# Reading a nanobody interface with an Hpt domain

The target is an Hpt domain-containing protein from Kordiimonas, or possibly one domain of it: MGDTYPVFDESVFERMKSDVGDDVALMLLGSLQGEIGKGAVALRQHFIAQDYHMLENQAHALKSAVRSFGAMKLGEACLELEMAGKENRSWSELEQLLNDFESVSDETLSALKQ

The starting binder is a 122-residue nanobody: QVQLVESGGGLVQAGASLRLSCAASGSISGSGIGVFGWYRQAPGKQRELVAAIIRFSPNTNYADSVKGRFTISRDRAKNMVYLQMNSLKPEDTAVYYCNFVQAADDEFESSWGQGTQVTVSS

A model of the two together, with the target as the first chain:
Amino acid sequence: MGDTYPVFDESVFERMKSDVGDDVALMLLGSLQGEIGKGAVALRQHFIAQDYHMLENQAHALKSAVRSFGAMKLGEACLELEMAGKENRSWSELEQLLNDFESVSDETLSALKQ
Amino acid sequence: QVQLVESGGGLVQAGASLRLSCAASGSISGSGIGVFGWYRQAPGKQRELVAAIIRFSPNTNYADSVKGRFTISRDRAKNMVYLQMNSLKPEDTAVYYCNFVQAADDEFESSWGQGTQVTVSS
Repeated sequence: MGDTYPVFDESVFERMKSDVGDDVALMLLGSLQGEIGKGAVALRQHFIAQDYHMLENQAHALKSAVRSFGAMKLGEACLELEMAGKENRSWSELEQLLNDFESVSDETLSALKQ
Repeated sequence: QVQLVESGGGLVQAGASLRLSCAASGSISGSGIGVFGWYRQAPGKQRELVAAIIRFSPNTNYADSVKGRFTISRDRAKNMVYLQMNSLKPEDTAVYYCNFVQAADDEFESSWGQGTQVTVSS
């Protein structure tokens, strides 16, 4: 489908390895995994607090980080949360987007652990 | 872009110590994803990783040839990274480069210093 985003574009990681070597590339990937975990916890906390601004900002930051590594499906889920927060959409819609984000986050983390 | 300035290179006798410093400035991302590295390149050889450290974590990596002799460290507040080089050998002779890799603007960004020469005489 034209809007299907890859869970993990390995070509990005291969270029990273070519530039800095396998060991540094793996250190960077581990750092990303940590940021995804912390970001997911923070997003849920901001949703519980019904804090549109903090939710938008957290989603924006995580979007940039995951796209940098080619995790484009999770990047899209972050974008949806960012825009929903920016637009002050209903908390029912935000919960659905957050549930979808959490599902994609788990899928992405599983793909990164290979 | 991140700018990196190395210092501390020079000519020393085998067995001596040197400390390299690298100051990072410029557009350092707030993403929390970053790795500082020291690489070296001897004439006619490929650039090789010497040591690396995660910007916000004590996690490190060392080349086998330098383990026990070299120590990487950083000052997180000042965006400085250091390489303490002890028990230097002639085979450590190389240009040493500081490197910083970060996630920025939907891409990763790799920045390199100009290098500092380390020469170890026998």

The site is helical. The binder's CDR1, CDR2 and framework cover a largely nonpolar stretch of the target from Val20 to Glu35, while CDR3 reaches target Met16, Asp19, Arg67 and Ser68. Residues are numbered sequentially along each chain, not by an antibody scheme.

All structures and binding effects here are computed; none is measured. Each mutant is built on the best design so far and compared with it.

## CDR1 and CDR2 around target Met27

Problem: Does I54F, in CDR2, weaken or strengthen binding to the target?

Solution: It strengthens predicted binding and is carried forward. Both Ile54 and Phe54 rest against target Met27, so the contacts alone do not explain the gain. An aromatic ring may offer the flexible methionine a broader surface.

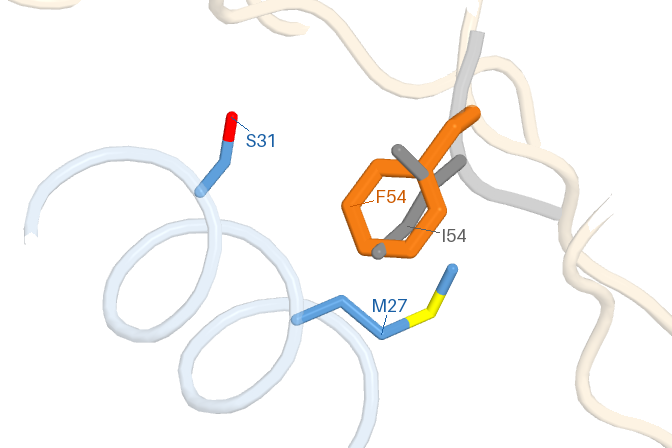
I54F beside target Met27 and Ser31, with the old side chain gray, the new one orange and target residues blue. The close-ups each come from a single predicted structure, whose polar contacts are dashed; the text counts only contacts that most of the models share.

Problem: Rate V35Y/F54M, in CDR1 and CDR2: helps, hurts, or neutral?

Solution: It hurts predicted binding and is dropped. Val35 touches target Val24, Met27 and Leu28; the larger Tyr35 trades Met27 for Val20. Met54 still meets target Met27, but framework Tyr39 loses its packing and backbone hydrogen bond with target Val20. Tyr35 may be displacing it, though either mutation could contribute.

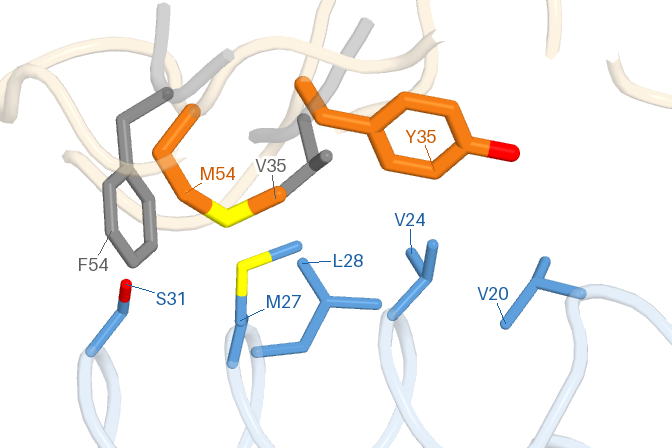
V35Y/F54M with target Val20, Val24, Met27 and Leu28.

Problem: Give me a call on I53Y, in CDR2: keep, cut, or indifferent?

Solution: Cut; modelled binding worsens. Ile53 only grazes target Met27, and Tyr53 finds no lasting partner. Binder Val35 also loses target Val24 and Met27, which suggests that the ring disturbs the neighboring loop.

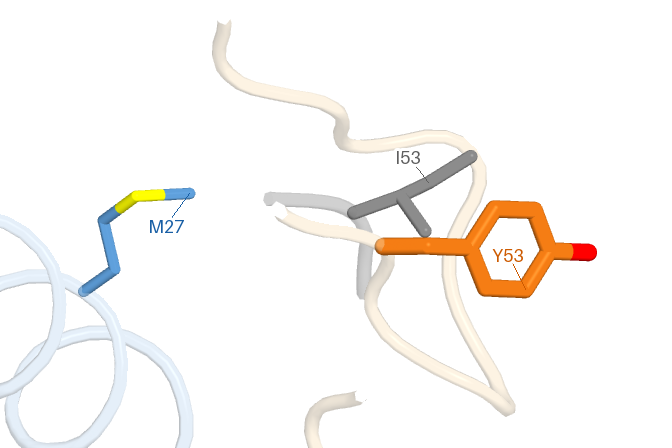
I53Y near target Met27.

## CDR3 between target Asp19 and Ser68

Problem: Is the CDR3 mutant S110H a weaker or stronger partner for the target?

Solution: Weaker, the prediction suggests, so Ser110 stays. Its hydroxyl hydrogen-bonds to target Asp19, whereas His110 merely lies against that residue. Framework Trp112 loses its own hydrogen bond to the same aspartate. A short donor probably suits this spot better than a ring.

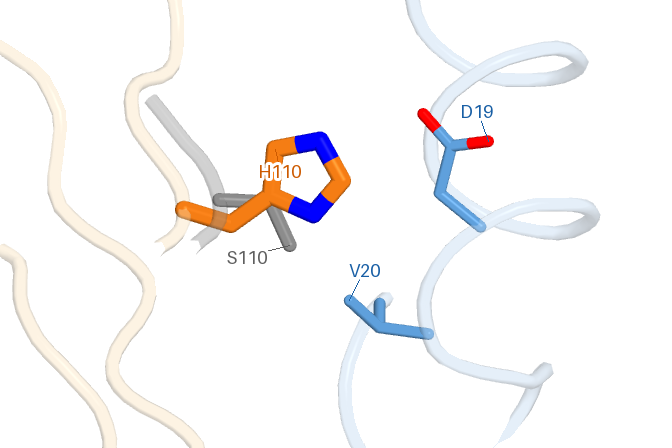
S110H with target Asp19 and Val20.

Problem: Does V101F/F108L, both in CDR3, weaken or strengthen binding?

Solution: It weakens computed binding and is set aside. Phe101 adds target Met16 and Asp19 to valine's partners, Val20 and Leu28. Leu108 retains target Met16 and gains Ser68 and Phe69. Yet binder Val35 and Ala52 both lose target Met27, so extra bulk in one place may cost fit in another.

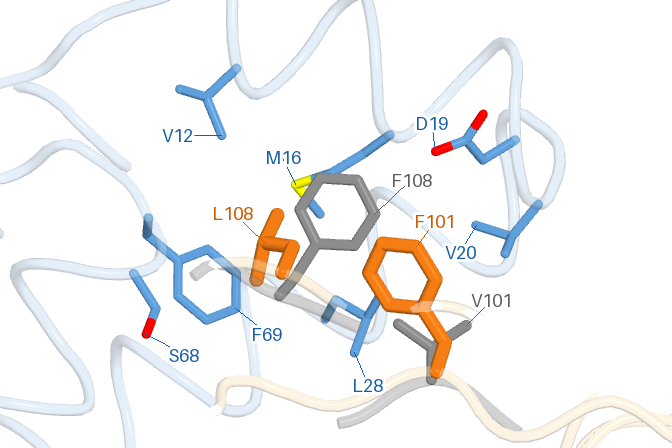
V101F/F108L among target Met16, Asp19, Val20, Leu28, Ser68 and Phe69.

Problem: Rate F54I/D106Y, in CDR2 and CDR3: helps, hurts, or neutral?

Solution: It hurts predicted binding badly and is discarded. Asp106 forms a salt bridge with target Arg67 and hydrogen bonds with Ser64 and Ser68; Tyr106 only brushes Arg67 and Ser68. Binder Ser110 and Trp112 also release target Asp19. Ile54 touches target Met27 and Ser31 but undoes the earlier gain, so tyrosine cannot take all the blame.

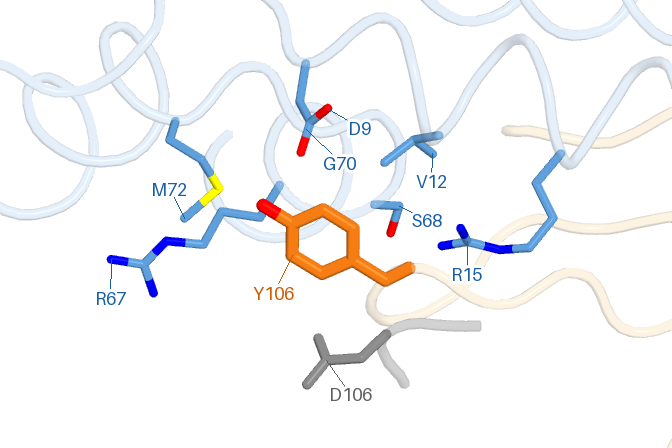
D106Y near target Arg67 and Ser68, with the earlier binder overlaid on the mutant's pose.

Problem: What is your call on V35A/D106G, in CDR1 and CDR3: keep, cut, or indifferent?

Solution: Indifferent; modelled binding is about flat, and neither mutation is adopted. Ala35 gives up most of valine's packing, while binder Ile33 and Phe54 pick up target Leu28. Gly106 loses the bridge to target Arg67 but hydrogen-bonds through its backbone to Ser64 and Ser68. The salt bridge thus seems dispensable in this combination.

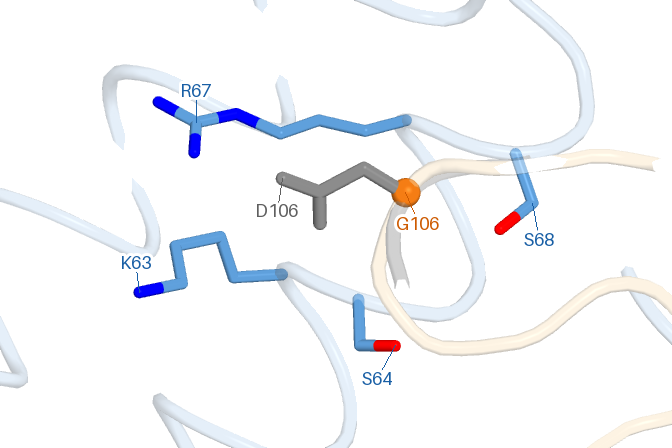
D106G with target Ser64, Arg67 and Ser68.

## The CDR2 rim and CDR3

Problem: Is N59D/F108L, in CDR2 and CDR3, a weaker or stronger partner?

Solution: Stronger, by prediction, and both mutations are carried forward. Asp59 hardly reaches target Met27, just like Asn59. Where Phe108 meets target Met16, branched Leu108 also settles against Ser68 and Phe69. That makes leucine the likelier contributor, though it is not isolated, and casts suspicion on Phe101 in the earlier pairing.

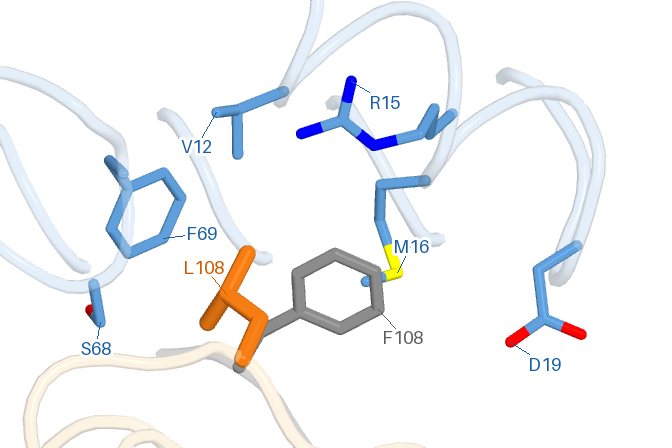
F108L with target Val12, Met16, Ser68 and Phe69.

Problem: Does N61S, in CDR2, weaken or strengthen binding?

Solution: Neither; predicted binding is steady, and Asn61 stays. Asparagine leans on target Asp23, while the shorter serine only skims Asp23 and Met27. This edge contact seems to contribute little.

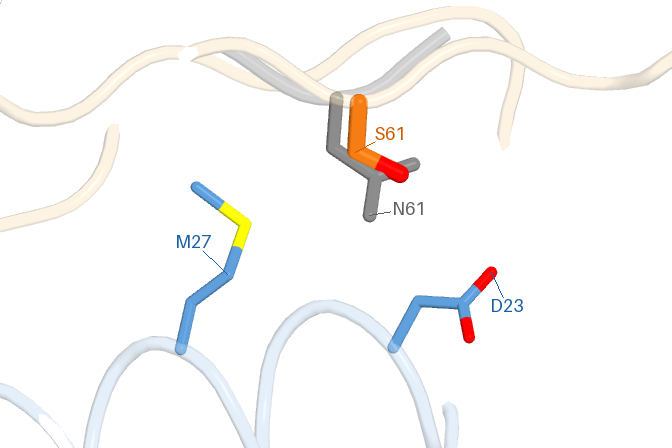
N61S near target Asp23 and Met27.

Problem: Rate the CDR3 pair E107Y/L108G: helps, hurts, or neutral?

Solution: Neutral in the model, so it is not adopted. Gly108 gives up leucine's packing, but its backbone hydrogen-bonds to target Ser68, as does that of Tyr107, where Glu107 makes only slight contact. Binder Val101 and Ala103 now reach target Phe69, perhaps compensating for the missing leucine.

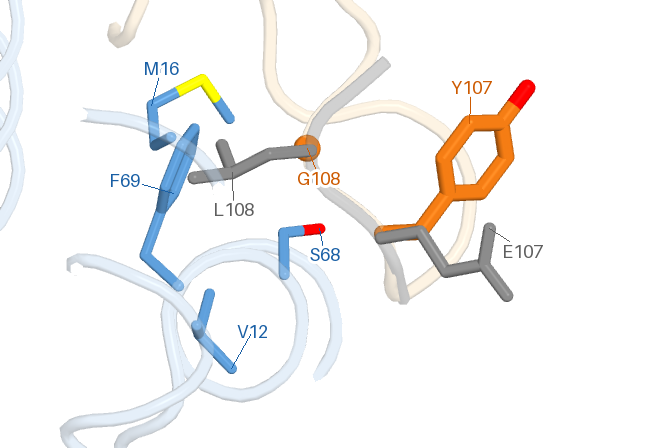
E107Y/L108G with target Met16, Ser68 and Phe69.

Problem: Make a call on D59V, in CDR2: keep, cut, or indifferent?

Solution: Indifferent; computed binding is roughly unchanged, and Asp59 remains. Both side chains lie almost out of reach of target Met27. Since the charge can go without evident cost, it probably does not explain the gain from N59D/F108L.

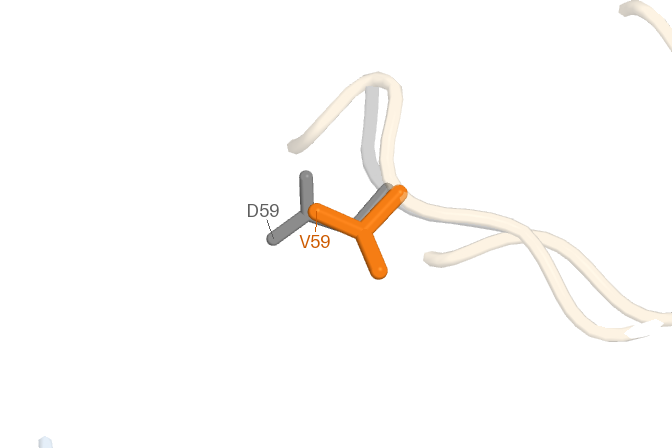
D59V, with no target residue near enough to be drawn.

Problem: Is the CDR3 pair N99D/S110G a weaker or stronger partner?

Solution: Much weaker, by prediction, and it is dropped. Asp99 scarcely touches target Val20, as with Asn99. Gly110 has no hydroxyl for target Asp19, and binder Arg47 and Trp112 lose their hydrogen bonds to that residue too. The new negative charge may add to the trouble, but the two effects cannot be separated.

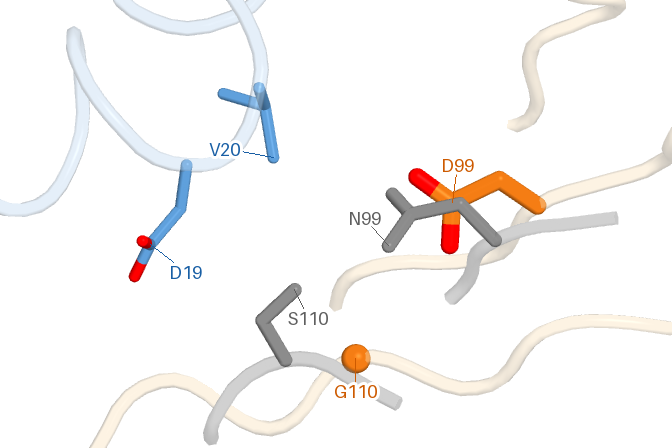
N99D/S110G with target Asp19 and Val20.

## CDR1 beside target Glu35

Problem: Does G32D weaken or strengthen binding?

Solution: Neither; modelled binding holds steady, and the mutation is not adopted. Gly32 makes only glancing contact with target Ser31 and Glu35, and Asp32 puts a like charge close to that glutamate. Water may screen the repulsion at this edge of the site.

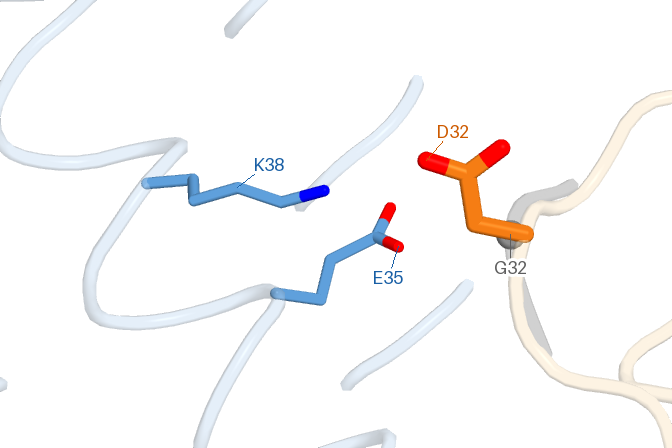
G32D near target Glu35 and Lys38.

Problem: Rate G32P: helps, hurts, or neutral?

Solution: It helps predicted binding and is carried forward. Proline's ring rests on target Glu35, which glycine hardly reaches. Proline also restricts the backbone, so it may hold CDR1 in a suitable shape.

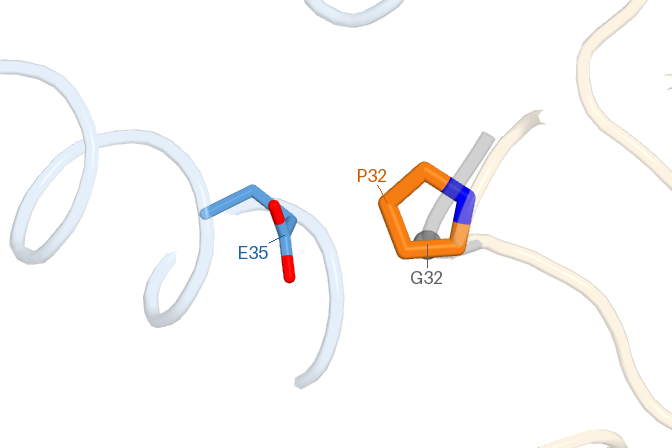
G32P beside target Glu35.

## Around target Val20, Val24 and Ser68

Problem: Give me a call on N99I, in CDR3: keep, cut, or indifferent?

Solution: Cut; computed binding worsens. Ile99 makes real contact with target Val20, which Asn99 only grazes. However, binder Tyr39 shifts its packing from target Val20 to Val24, binder Leu49 loses that Val24, and binder Arg47 releases the backbone of target Asp19. The new contact seems to come at the framework's expense.

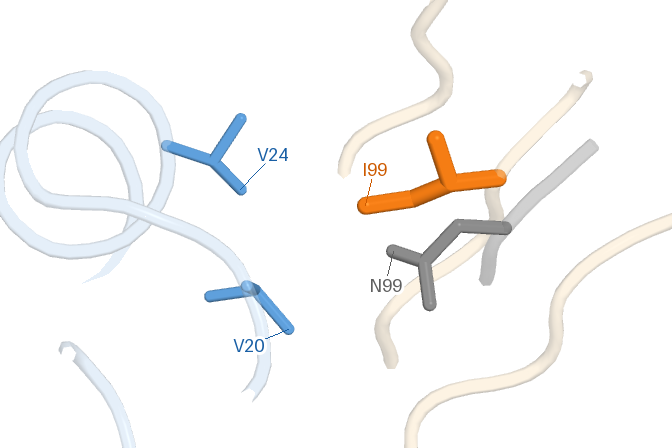
N99I with target Val20 and Val24.

Problem: Is A52M/D106H, in CDR2 and CDR3, a weaker or stronger partner?

Solution: Far weaker in the prediction, so it is discarded. Met52 adds target Val24 to alanine's Met27 contact, while binder Val35 loses both. His106 gives up the bridge to target Arg67 and only skims Ser64, Arg67 and Ser68. Given the glycine mutant, bulk at either position is a likelier cause than lost charge alone.

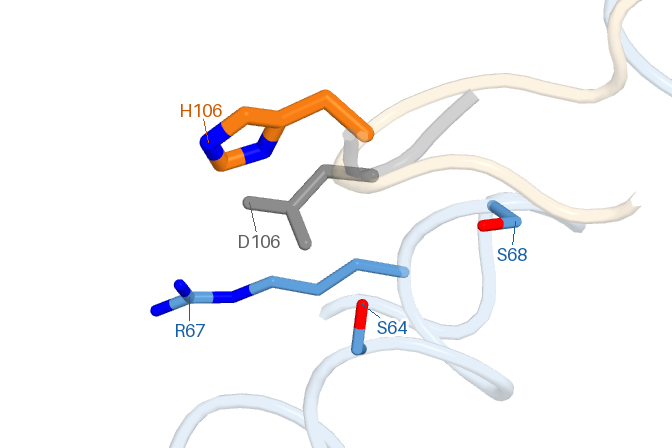
D106H with target Ser64, Arg67 and Ser68.

Problem: Does E107K, in CDR3, weaken or strengthen binding?

Solution: Neither; predicted binding is about the same, and Glu107 stays. In the best design so far, its backbone hydrogen-bonds to target Ser68, which Lys107 only brushes. Tolerance of a charge reversal suggests that this side chain matters little.

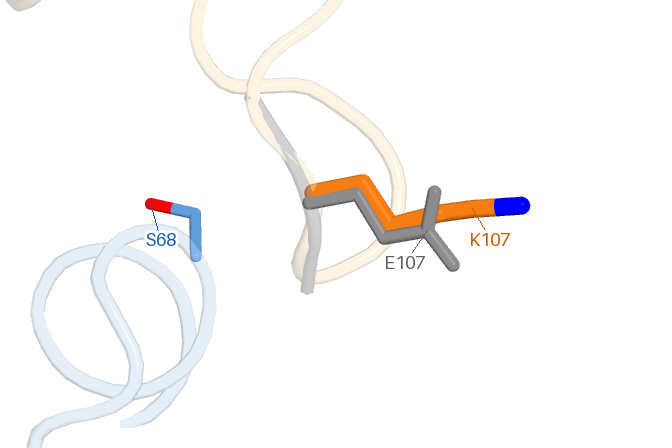
E107K beside target Ser68.

Problem: Rate N99F, in CDR3: helps, hurts, or neutral?

Solution: It hurts modelled binding and is dropped. Phe99 reaches target Val24, beyond asparagine's slight contact with Val20. Binder Tyr39 stops packing against target Val20, and binder Ser110 and Trp112 lose their hydrogen bonds to target Asp19. As with isoleucine, a nonpolar replacement appears to unsettle its neighbors.

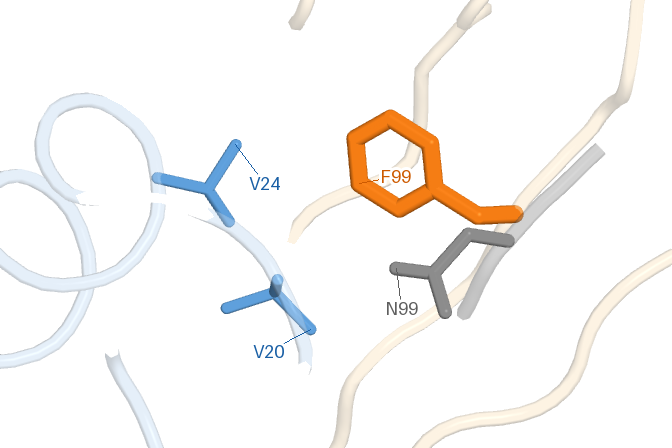
N99F with target Val20 and Val24.

Problem: What is your call on G34P/A52L, in CDR1 and CDR2: keep, cut, or indifferent?

Solution: Cut; predicted binding worsens sharply. Neither Gly34 nor Pro34 has a lasting target contact, but binder Ile33 loses target Ser31, so proline may distort the loop. Leu52, like Met52, takes up target Val24 and Met27 while binder Val35 loses them. Crowding is plausible, though neither mutation is tested alone.

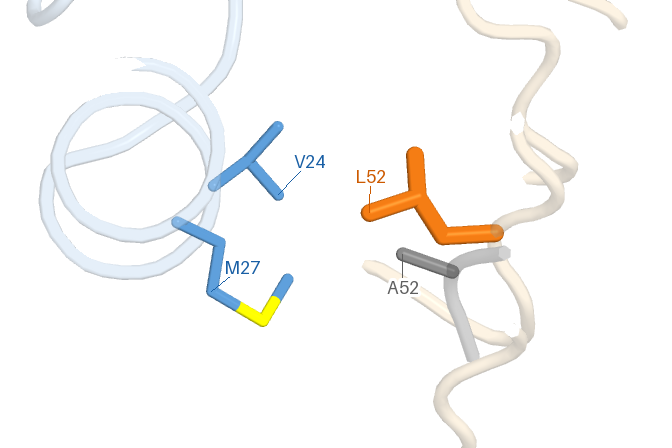
A52L with target Val24 and Met27.

## The whole interface

The best design overall carries G32P/I54F/N59D/F108L: QVQLVESGGGLVQAGASLRLSCAASGSISGSPIGVFGWYRQAPGKQRELVAAIFRFSPDTNYADSVKGRFTISRDRAKNMVYLQMNSLKPEDTAVYYCNFVQAADDELESSWGQGTQVTVSS

It is predicted to bind far better than the starting nanobody, and its interface is modelled with confidence.

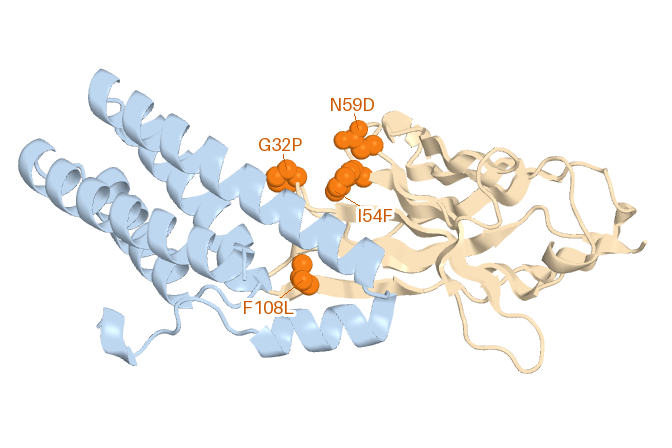
The final complex, with the target pale blue, the binder pale orange and side chains that differ from the start as orange spheres.

The predictions favor a binder that preserves its hydrogen bonds to target Asp19, made by Arg47, Ser110 and Trp112. Every mutant that loses one of them fares worse. Binder position 110 suits a small donor, and position 99 does best with its neutral, polar asparagine. Framework Tyr39 and Leu49 should stay on target Val20 and Val24.

Over the nonpolar surface from target Val24 to Leu32, the predictions favor a close fit: phenylalanine at binder position 54, isoleucine at 33 and compact side chains at 35, 52 and 101. Proline at binder position 32 suits target Glu35. Leucine at 108 fits against target Met16, Ser68 and Phe69, although glycine is tolerated alongside Tyr107. Near target Arg67 and Ser68, binder position 106 appears to need a small residue more than a charge. Binder positions 59, 61 and 107 accept some variation.

The predictions argue against tyrosine at binder position 53, histidine at 110 and large nonpolar residues at 99. Less certainly, because these come only in pairs, they disfavor bulk at 35, 52, 101 and 106, proline at 34, and aspartate at 99 with glycine at 110. Against this target, a new contact is seldom predicted to pay when it pushes an established one aside.